# Substitutions in a minibinder against a putative quinol monooxygenase

The target was a putative quinol monooxygenase from Chloracidobacterium.

Target sequence: MTPDGPVAIMVRLTARPGCEEKVLGAVSALIEPIRQHPHCLYYDFHVRADDPACFVSYEVWTSLENFRTHLASPFIAALQESARELLEYPLAYDILYSVKPARAGETVPFAEGTQLS

Starting binder sequence: SSPEEEALKYYAPQFISALKELAEEPSEEAEEKVEDGANLIEFAVVSGSEELQDFAEKLKEEAKEYKDDKEKLEALIEEVEEMLKEFEEENQ

Modelled complex:
């Protein structure tokens, strides 16, 4: 089995030509329900700056098993037929582990004192 | 039952909940939840019958049109609930 503990996931979706708006609508609609999942620690979807048909998520889940359970859940699995019709390729994702994971109970300040400018 | 009808069993309740929130406590957040729900339903039925696709388009248009009209939103909720009930009865 893979390491226990939080895992980062990057999902890549490429809409077929002419399907971009419907794919955007669906990924936008999934953000808040998925963020409310008790095992979802972070979730967002983005459109590539250089390719409006390509949507990329960054997600963090409490474990790989919990991510896979979410992906197989009826809520997500119900979209498989539509995804097959509207996406250029089957859903693809990368499984990522932090090179320096936070210690248990540690808050990593995103920093009310740190500026990104 | 079709995959599209099964998907609606998971997404229509979420849409109904958003419509109820909008009807009772109007806000931009509630409007966004309603729009999101309609978009997800539209995506979910793209491979479905023309009747399902037309219904999804109608929901999206009417939810936007009726956003400030509680009675029309409540009528729309009843329409979605009836559609779900019909799918459950056909699949018994």
């Amino acid at each position: 089995m893979t390491p226990d503990g939080p895992v980062a996931i990057m999902v890549r979706l490429t809409a077929r030509p002419g399907c971009e708006e419907k794919v955007l609508g669906a990924v936008s609609a999934l953000i808040e329900p998925i963020r409310q999942h008790p095992h979802c620690l972070y979730y967002d979807f983005h459109v590539r700056a250089d390719d409006p048909a390509c949507f990329v998520s960054y997600e963090v889940w409490t474990s790989l098993e919990n991510f896979r359970t979410h992906l197989a859940s009826p809520f997500i699995a119900a979209l498989q037929e539509s995804a097959r019709e509207l996406l250029e390729y089957p859903l693809a994702y990368d499984i990522l582990y932090s090179v320096k994971p936070a210690r248990a109970g540690e808050t990593v300040p995103f920093a009310e004192g740190t500026q990104l400018s | 039952s079709s995959p599209e009808e099964e998907a609606l069993k998971y997404y229509a309740p979420q849409f109904i909940s958003a419509l109820k929130e909008l009807a009772e406590e109007p806000s931009e957040e509630a409007e966004e939840k309603v729009e999101d729900g309609a978009n997800l339903i539209e995506f979910a039925v793209v491979s479905g019958s023309e009747e399902l696709q037309d219904f999804a388009e109608k929901l999206k248009e009417e939810a936007k049109e009726y956003k400030d009209d509680k009675e029309k939103l409540e009528a729309l909720i009843e329409e979605v609930e009836e559609m779900l009930k019909e799918f459950e009865e056909e699949n018994q």

All structures were predicted, and each outcome came from comparing computed interfaces rather than from measurement.

## 1. E42D

E42D shortened an acidic side chain on the binder's second helix that only grazed the target's K22. The substitution was predicted to be beneficial. D42 formed a salt bridge with K22, probably because the shorter side chain held its charge in a better position. This variant became the parent, the design on which further substitutions were made.

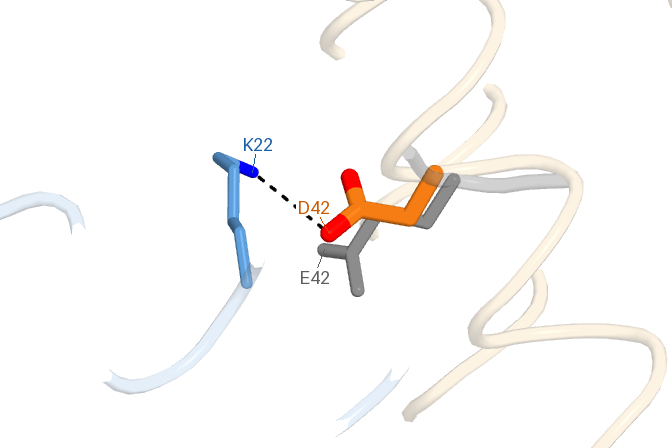
E42D beside target K22, with the old side chain in gray, the new one in orange and the target in blue. Each close-up shows one of several predicted models, with close polar atoms joined by dashes; only those that persist from model to model count as bonds in the text.

## 2. F43L

F43L replaced a ring on helix 2 that lay against target V23, A26, L79, S82, A83 and L86, while its backbone hydrogen-bonded to S82. Predicted affinity fell sharply. Leucine kept only A26, L79 and L86 and lost the hydrogen bond. Although hydrophobic, it seemed too small to span this mostly nonpolar patch.

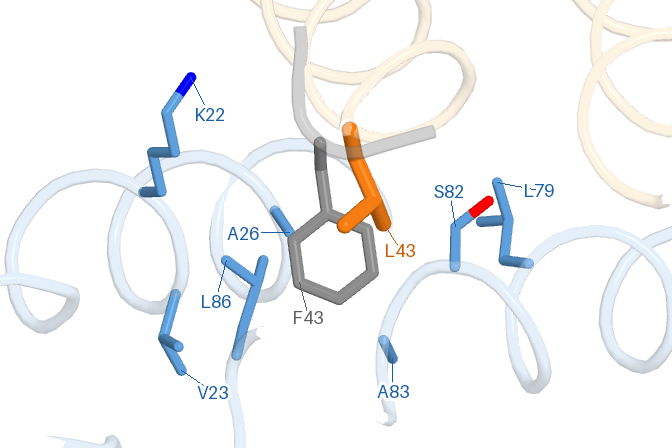
F43L among target K22, V23, A26, L79, S82, A83 and L86.

## 3. Y11K

On binder helix 1, Y11 touched target F75, A78 and L79 and hydrogen-bonded to the backbone of F75. Y11K was predicted to bind much worse. The variant could not be placed reliably on the target, plausibly because a flexible, charged side chain suited this nonpolar surface poorly.

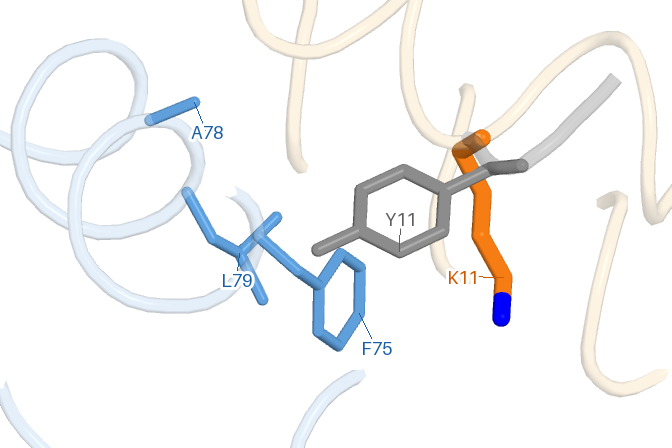
Y11K with target F75, A78 and L79.

## 4. Y10M and E57K

Y10M changed a helix 1 residue that rested on target P74, while E57K reversed a charge on helix 3 that had paired with target K22. Predicted affinity rose, and both substitutions were carried forward.

M10 reached F75 and A78 as well as P74, whereas K57 made no lasting contact. Binder L40 shifted from target A29 to L79, F43 gained K22, and A44 lost its backbone hydrogen bond to S82. Flexible methionine may have fitted the surface better, but neither substitution was tested alone.

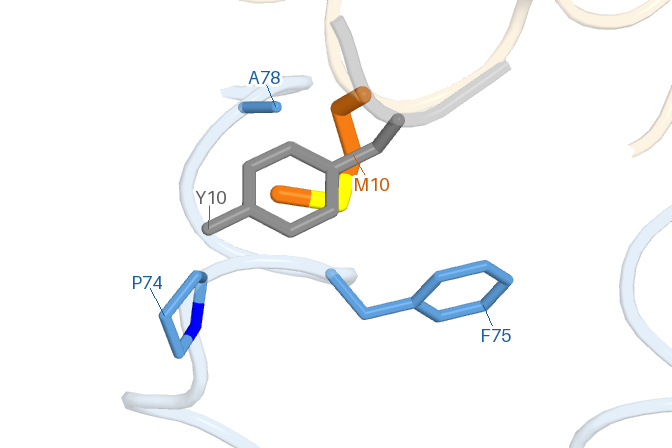
Y10M with target P74, F75 and A78.

## 5. L40W

L40W enlarged a helix 2 side chain seated against target L30 and L79. It was predicted to be strongly deleterious. No dependable binding arrangement emerged, suggesting that tryptophan was too bulky for the space leucine had occupied.

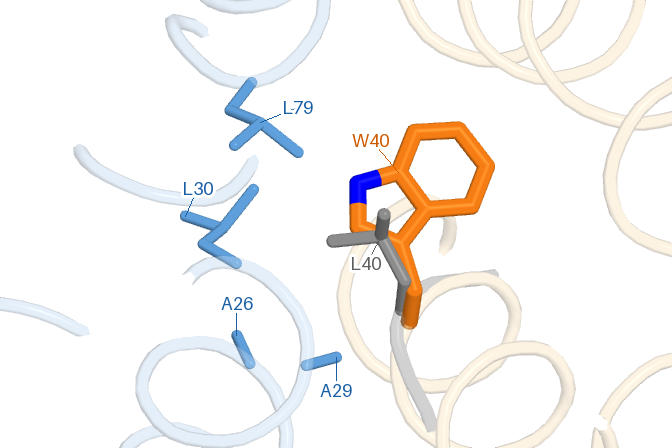
L40W, overlaid on the parent's pose, with target A26, A29, L30 and L79.

## 6. Y11L

Y11L exchanged the tyrosine lying on target F75, A78 and L79 for a smaller hydrophobic residue. Predicted affinity dropped steeply. L11 touched only F75 and could not supply the hydrogen bond. Binder P3, M10 and L40 also lost target E81, A78 and L79, respectively, so tyrosine probably helped seat the surrounding interface.

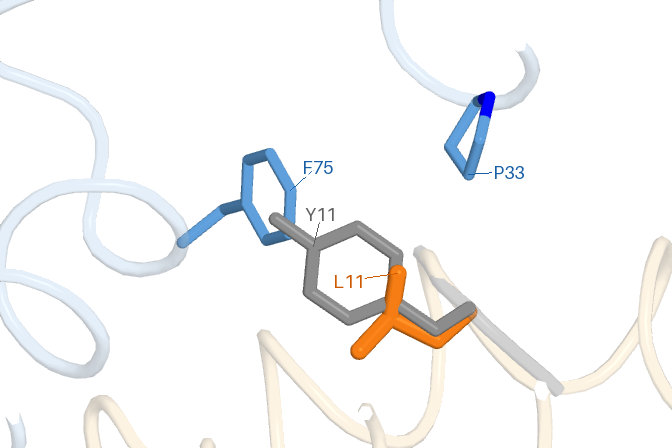
Y11L with target P33 and F75, the parent overlaid on the variant's pose.

## 7. A44T

A44T added a branched side chain at the end of helix 2, where alanine brushed target L79 and S82. The variant was predicted to bind worse. Threonine made equally faint contact, while binder L40 lost target L79 and binder V46 lost K22. The extra bulk may have nudged its neighbours out of place.

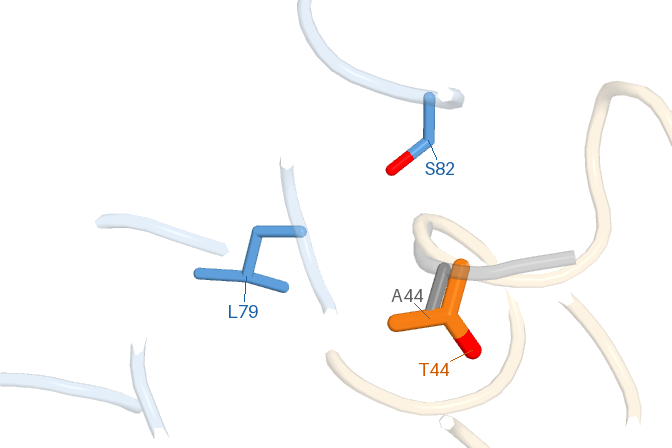
A44T with target L79 and S82.

## 8. Y11F and D42E

Y11F removed the hydroxyl that bonded to the backbone of target F75, and D42E lengthened the acid paired with target K22. Together they were predicted to be highly deleterious.

F11 kept F75 and L79 but lost A78 and the hydrogen bond, and E42 no longer held K22. Binder L40 and F43 lost packing too. Both missing polar interactions could have mattered, though their shares could not be separated.

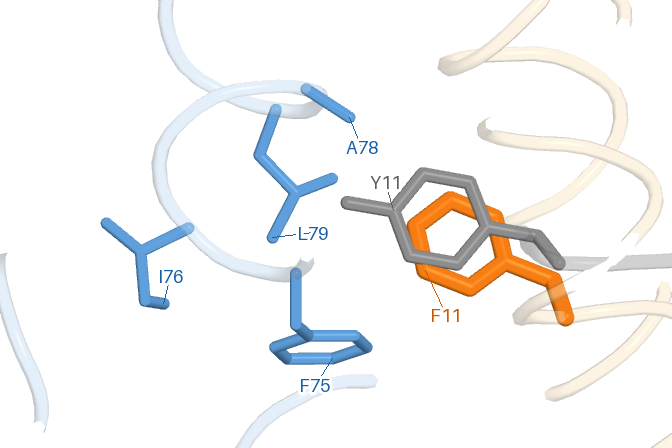
Y11F with target F75, I76, A78 and L79.

## 9. P3A and A7Q

P3A and A7Q altered helix 1, where proline met target E81 and alanine met A78. The pair was predicted to bind far worse.

A3 had no persistent contact, and binder F43 lost target K22. Q7 stayed on A78 and hydrogen-bonded to its backbone, and binder A44 regained its bond to S82. The added hydrogen bonds apparently failed to offset lost packing or the cost of accommodating glutamine.

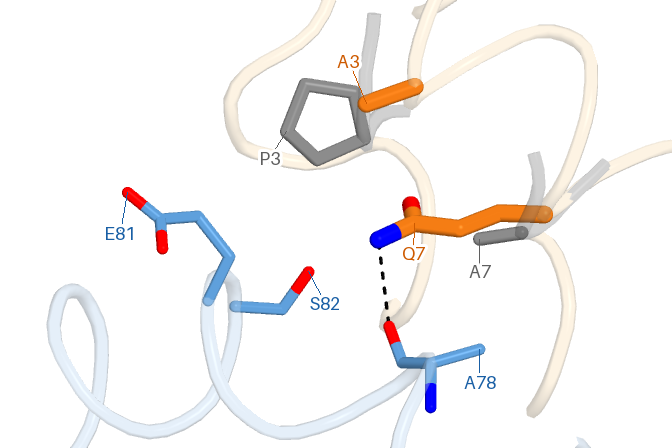
P3A and A7Q with target A78, E81 and S82.

## 10. P3F and F43I

P3F put a ring at the position touching target E81, while F43I removed the ring from the broad patch around target V23, L79 and A83. The result was a large fall in predicted affinity.

I43 retained K22, A26, S82 and L86 but lost V23, L79, A83 and the backbone hydrogen bond. F3 touched E81 and S82, and binder Y11 and S47 gained hydrogen bonds. Given the F43L result, losing the ring at 43 was a likely cause, although P3F may have contributed.

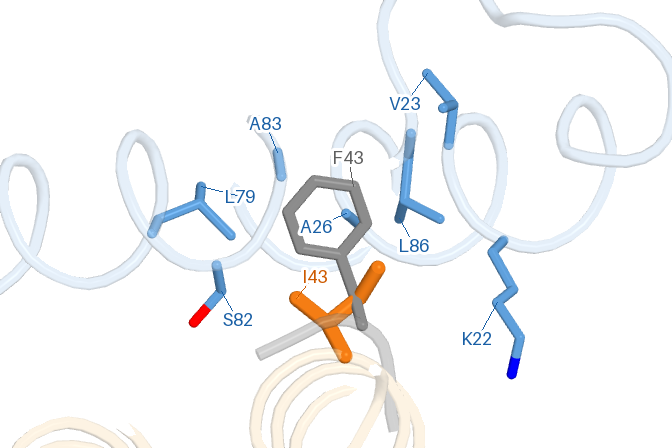
F43I among target K22, V23, A26, L79, S82, A83 and L86.

## 11. V46A

In the loop after helix 2, V46A trimmed a side chain that touched target K22, S82 and L86. This variant was predicted to bind better and became the parent.

A46 itself touched only L86, but its neighbours gained. The backbone of binder A44 and the loop residue S47 both hydrogen-bonded to target S82, and S47 also reached E81. A smaller side chain probably let the loop settle closer to the target helix.

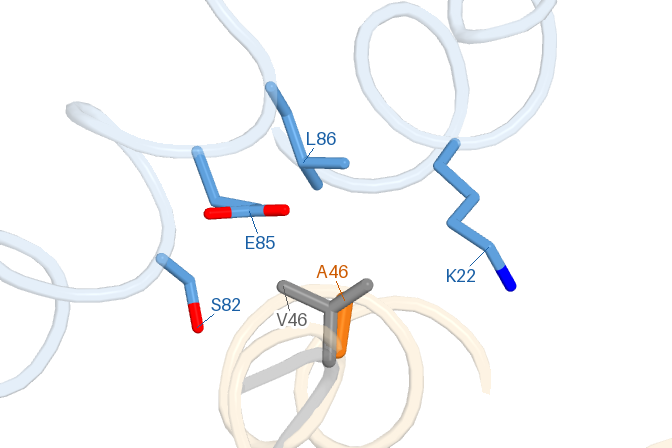
V46A with target K22, S82, E85 and L86.

## 12. M10Y and K60R

M10Y restored tyrosine where methionine covered target P74, F75 and A78, and K60R changed a helix 3 residue with no regular target partner. Predicted affinity fell a long way.

Y10 lost A78, and R60 still found no partner. Binder L40 slid from target L79 to A29, while D42 and F43 both lost K22. The stiffer ring may have shifted the binder, but this pair alone could not establish that.

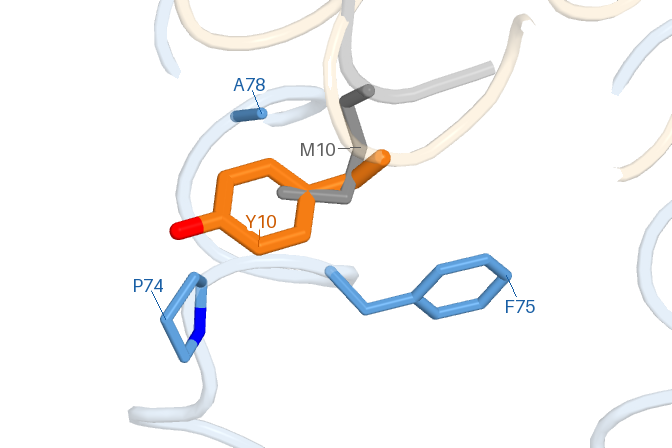
M10Y with target P74, F75 and A78.

## 13. K60R

K60R was next made alone, replacing the same unengaged lysine. It was predicted to be deleterious. Arginine made no stable contact either, so direct interactions did not explain the result. Elsewhere, binder L40 again traded target L79 for A29, S47 lost E81 and A46 gained K22. The decline was smaller than with M10Y included, suggesting that tyrosine had carried its own cost.

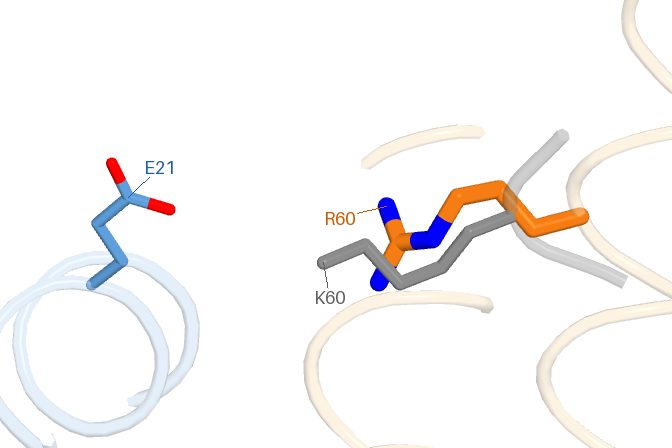
K60R with target E21.

## 14. P3I

P3I replaced the proline that leaned on target E81 near the start of helix 1. Predicted affinity fell. Isoleucine only skimmed E81, so proline's compact ring, which often suits the beginning of a helix, may have held that contact more effectively.

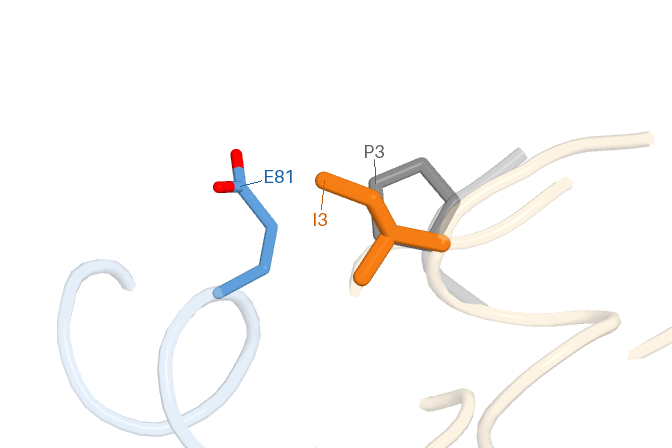
P3I with target E81.

## 15. A7T

A7T introduced a branched, polar residue where binder alanine sat against target A78. The variant was predicted to bind less well. T7 scarcely reached A78, and binder P3 lost E81. Threonine may have pushed this end of helix 1 away from the target.

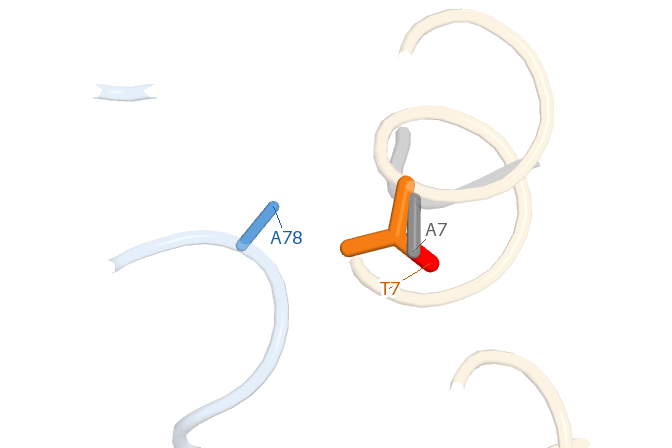
A7T with target A78.

## 16. Y11W and S47A

Y11W enlarged the ring on target F75, A78 and L79. S47A removed the hydroxyl from a loop residue that touched target E81 and E85 and hydrogen-bonded to S82. The combination was predicted to be severely deleterious.

W11 kept F75 and L79, A47 kept only E85, and both hydrogen bonds disappeared. Binder M10 also lost F75. The outcome fitted a preference for tyrosine at 11, but the lost serine could also have mattered.

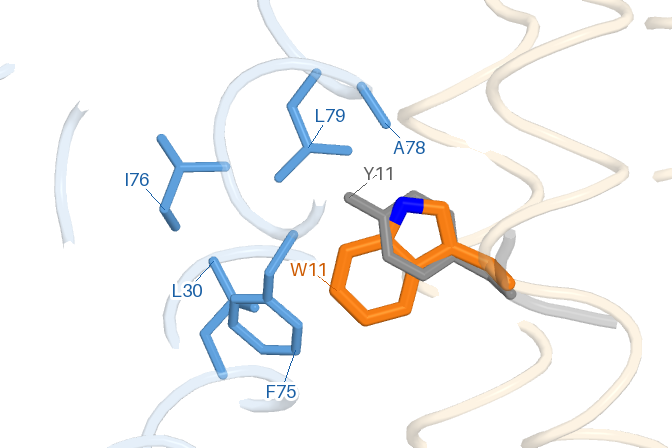
Y11W with target L30, F75, I76, A78 and L79.

## 17. D36S and F43I

On helix 2, D36S shortened the residue touching target A29, and F43I replaced the ring that stretched from target K22 and V23 across to L86. Binding was predicted to be much worse. The complex was too uncertain for contacts to be read. Earlier variants pointed to the missing phenylalanine, while the effect of D36S remained unknown.

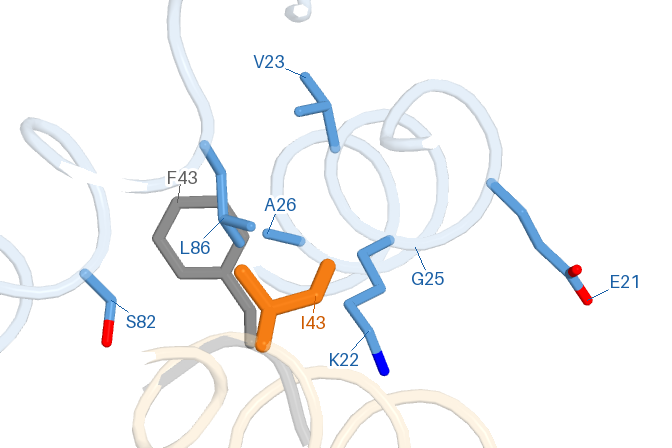
F43I, overlaid on the parent's pose, with target E21, K22, V23, G25, A26, S82 and L86.

## What the predictions favored

The best design was variant 11, which carried Y10M, E42D, V46A and E57K. It had a confidently modelled interface and was predicted to bind far better than the starting binder.

Final sequence: SSPEEEALKMYAPQFISALKELAEEPSEEAEEKVEDGANLIDFAVASGSEELQDFAKKLKEEAKEYKDDKEKLEALIEEVEEMLKEFEEENQ

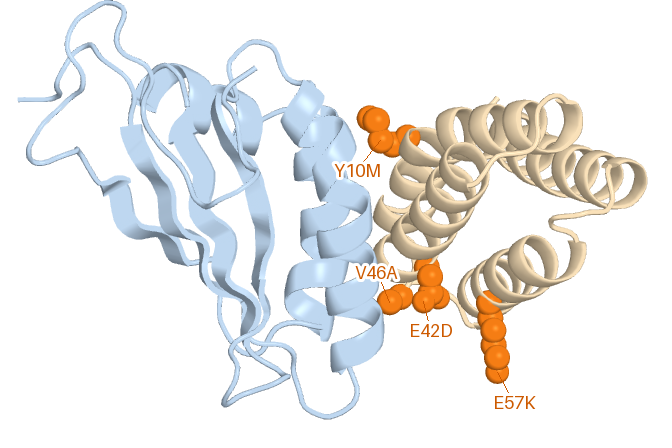
The final complex, with the target in pale blue, the binder in pale orange and side chains that differ from the start as orange spheres.

The predictions favored two aromatic anchors on the binder: F43, spanning the patch between the target's helices, and Y11, combining nonpolar packing with a hydrogen bond to the backbone of target F75. Every variant that replaced either was predicted to bind much worse. Around them, the preferred residues were leucine at 40 against target L30 and L79, aspartate at 42 to pair with K22, and probably methionine at 10.

At the edges, the predictions favored compact residues: proline at 3 and alanine at 7, 44 and 46, with S47 free to hydrogen-bond to target S82. They argued against tryptophan at 40, branched side chains at those alanine positions, and assuming that a conservative change without target contact, such as K60R, would be neutral.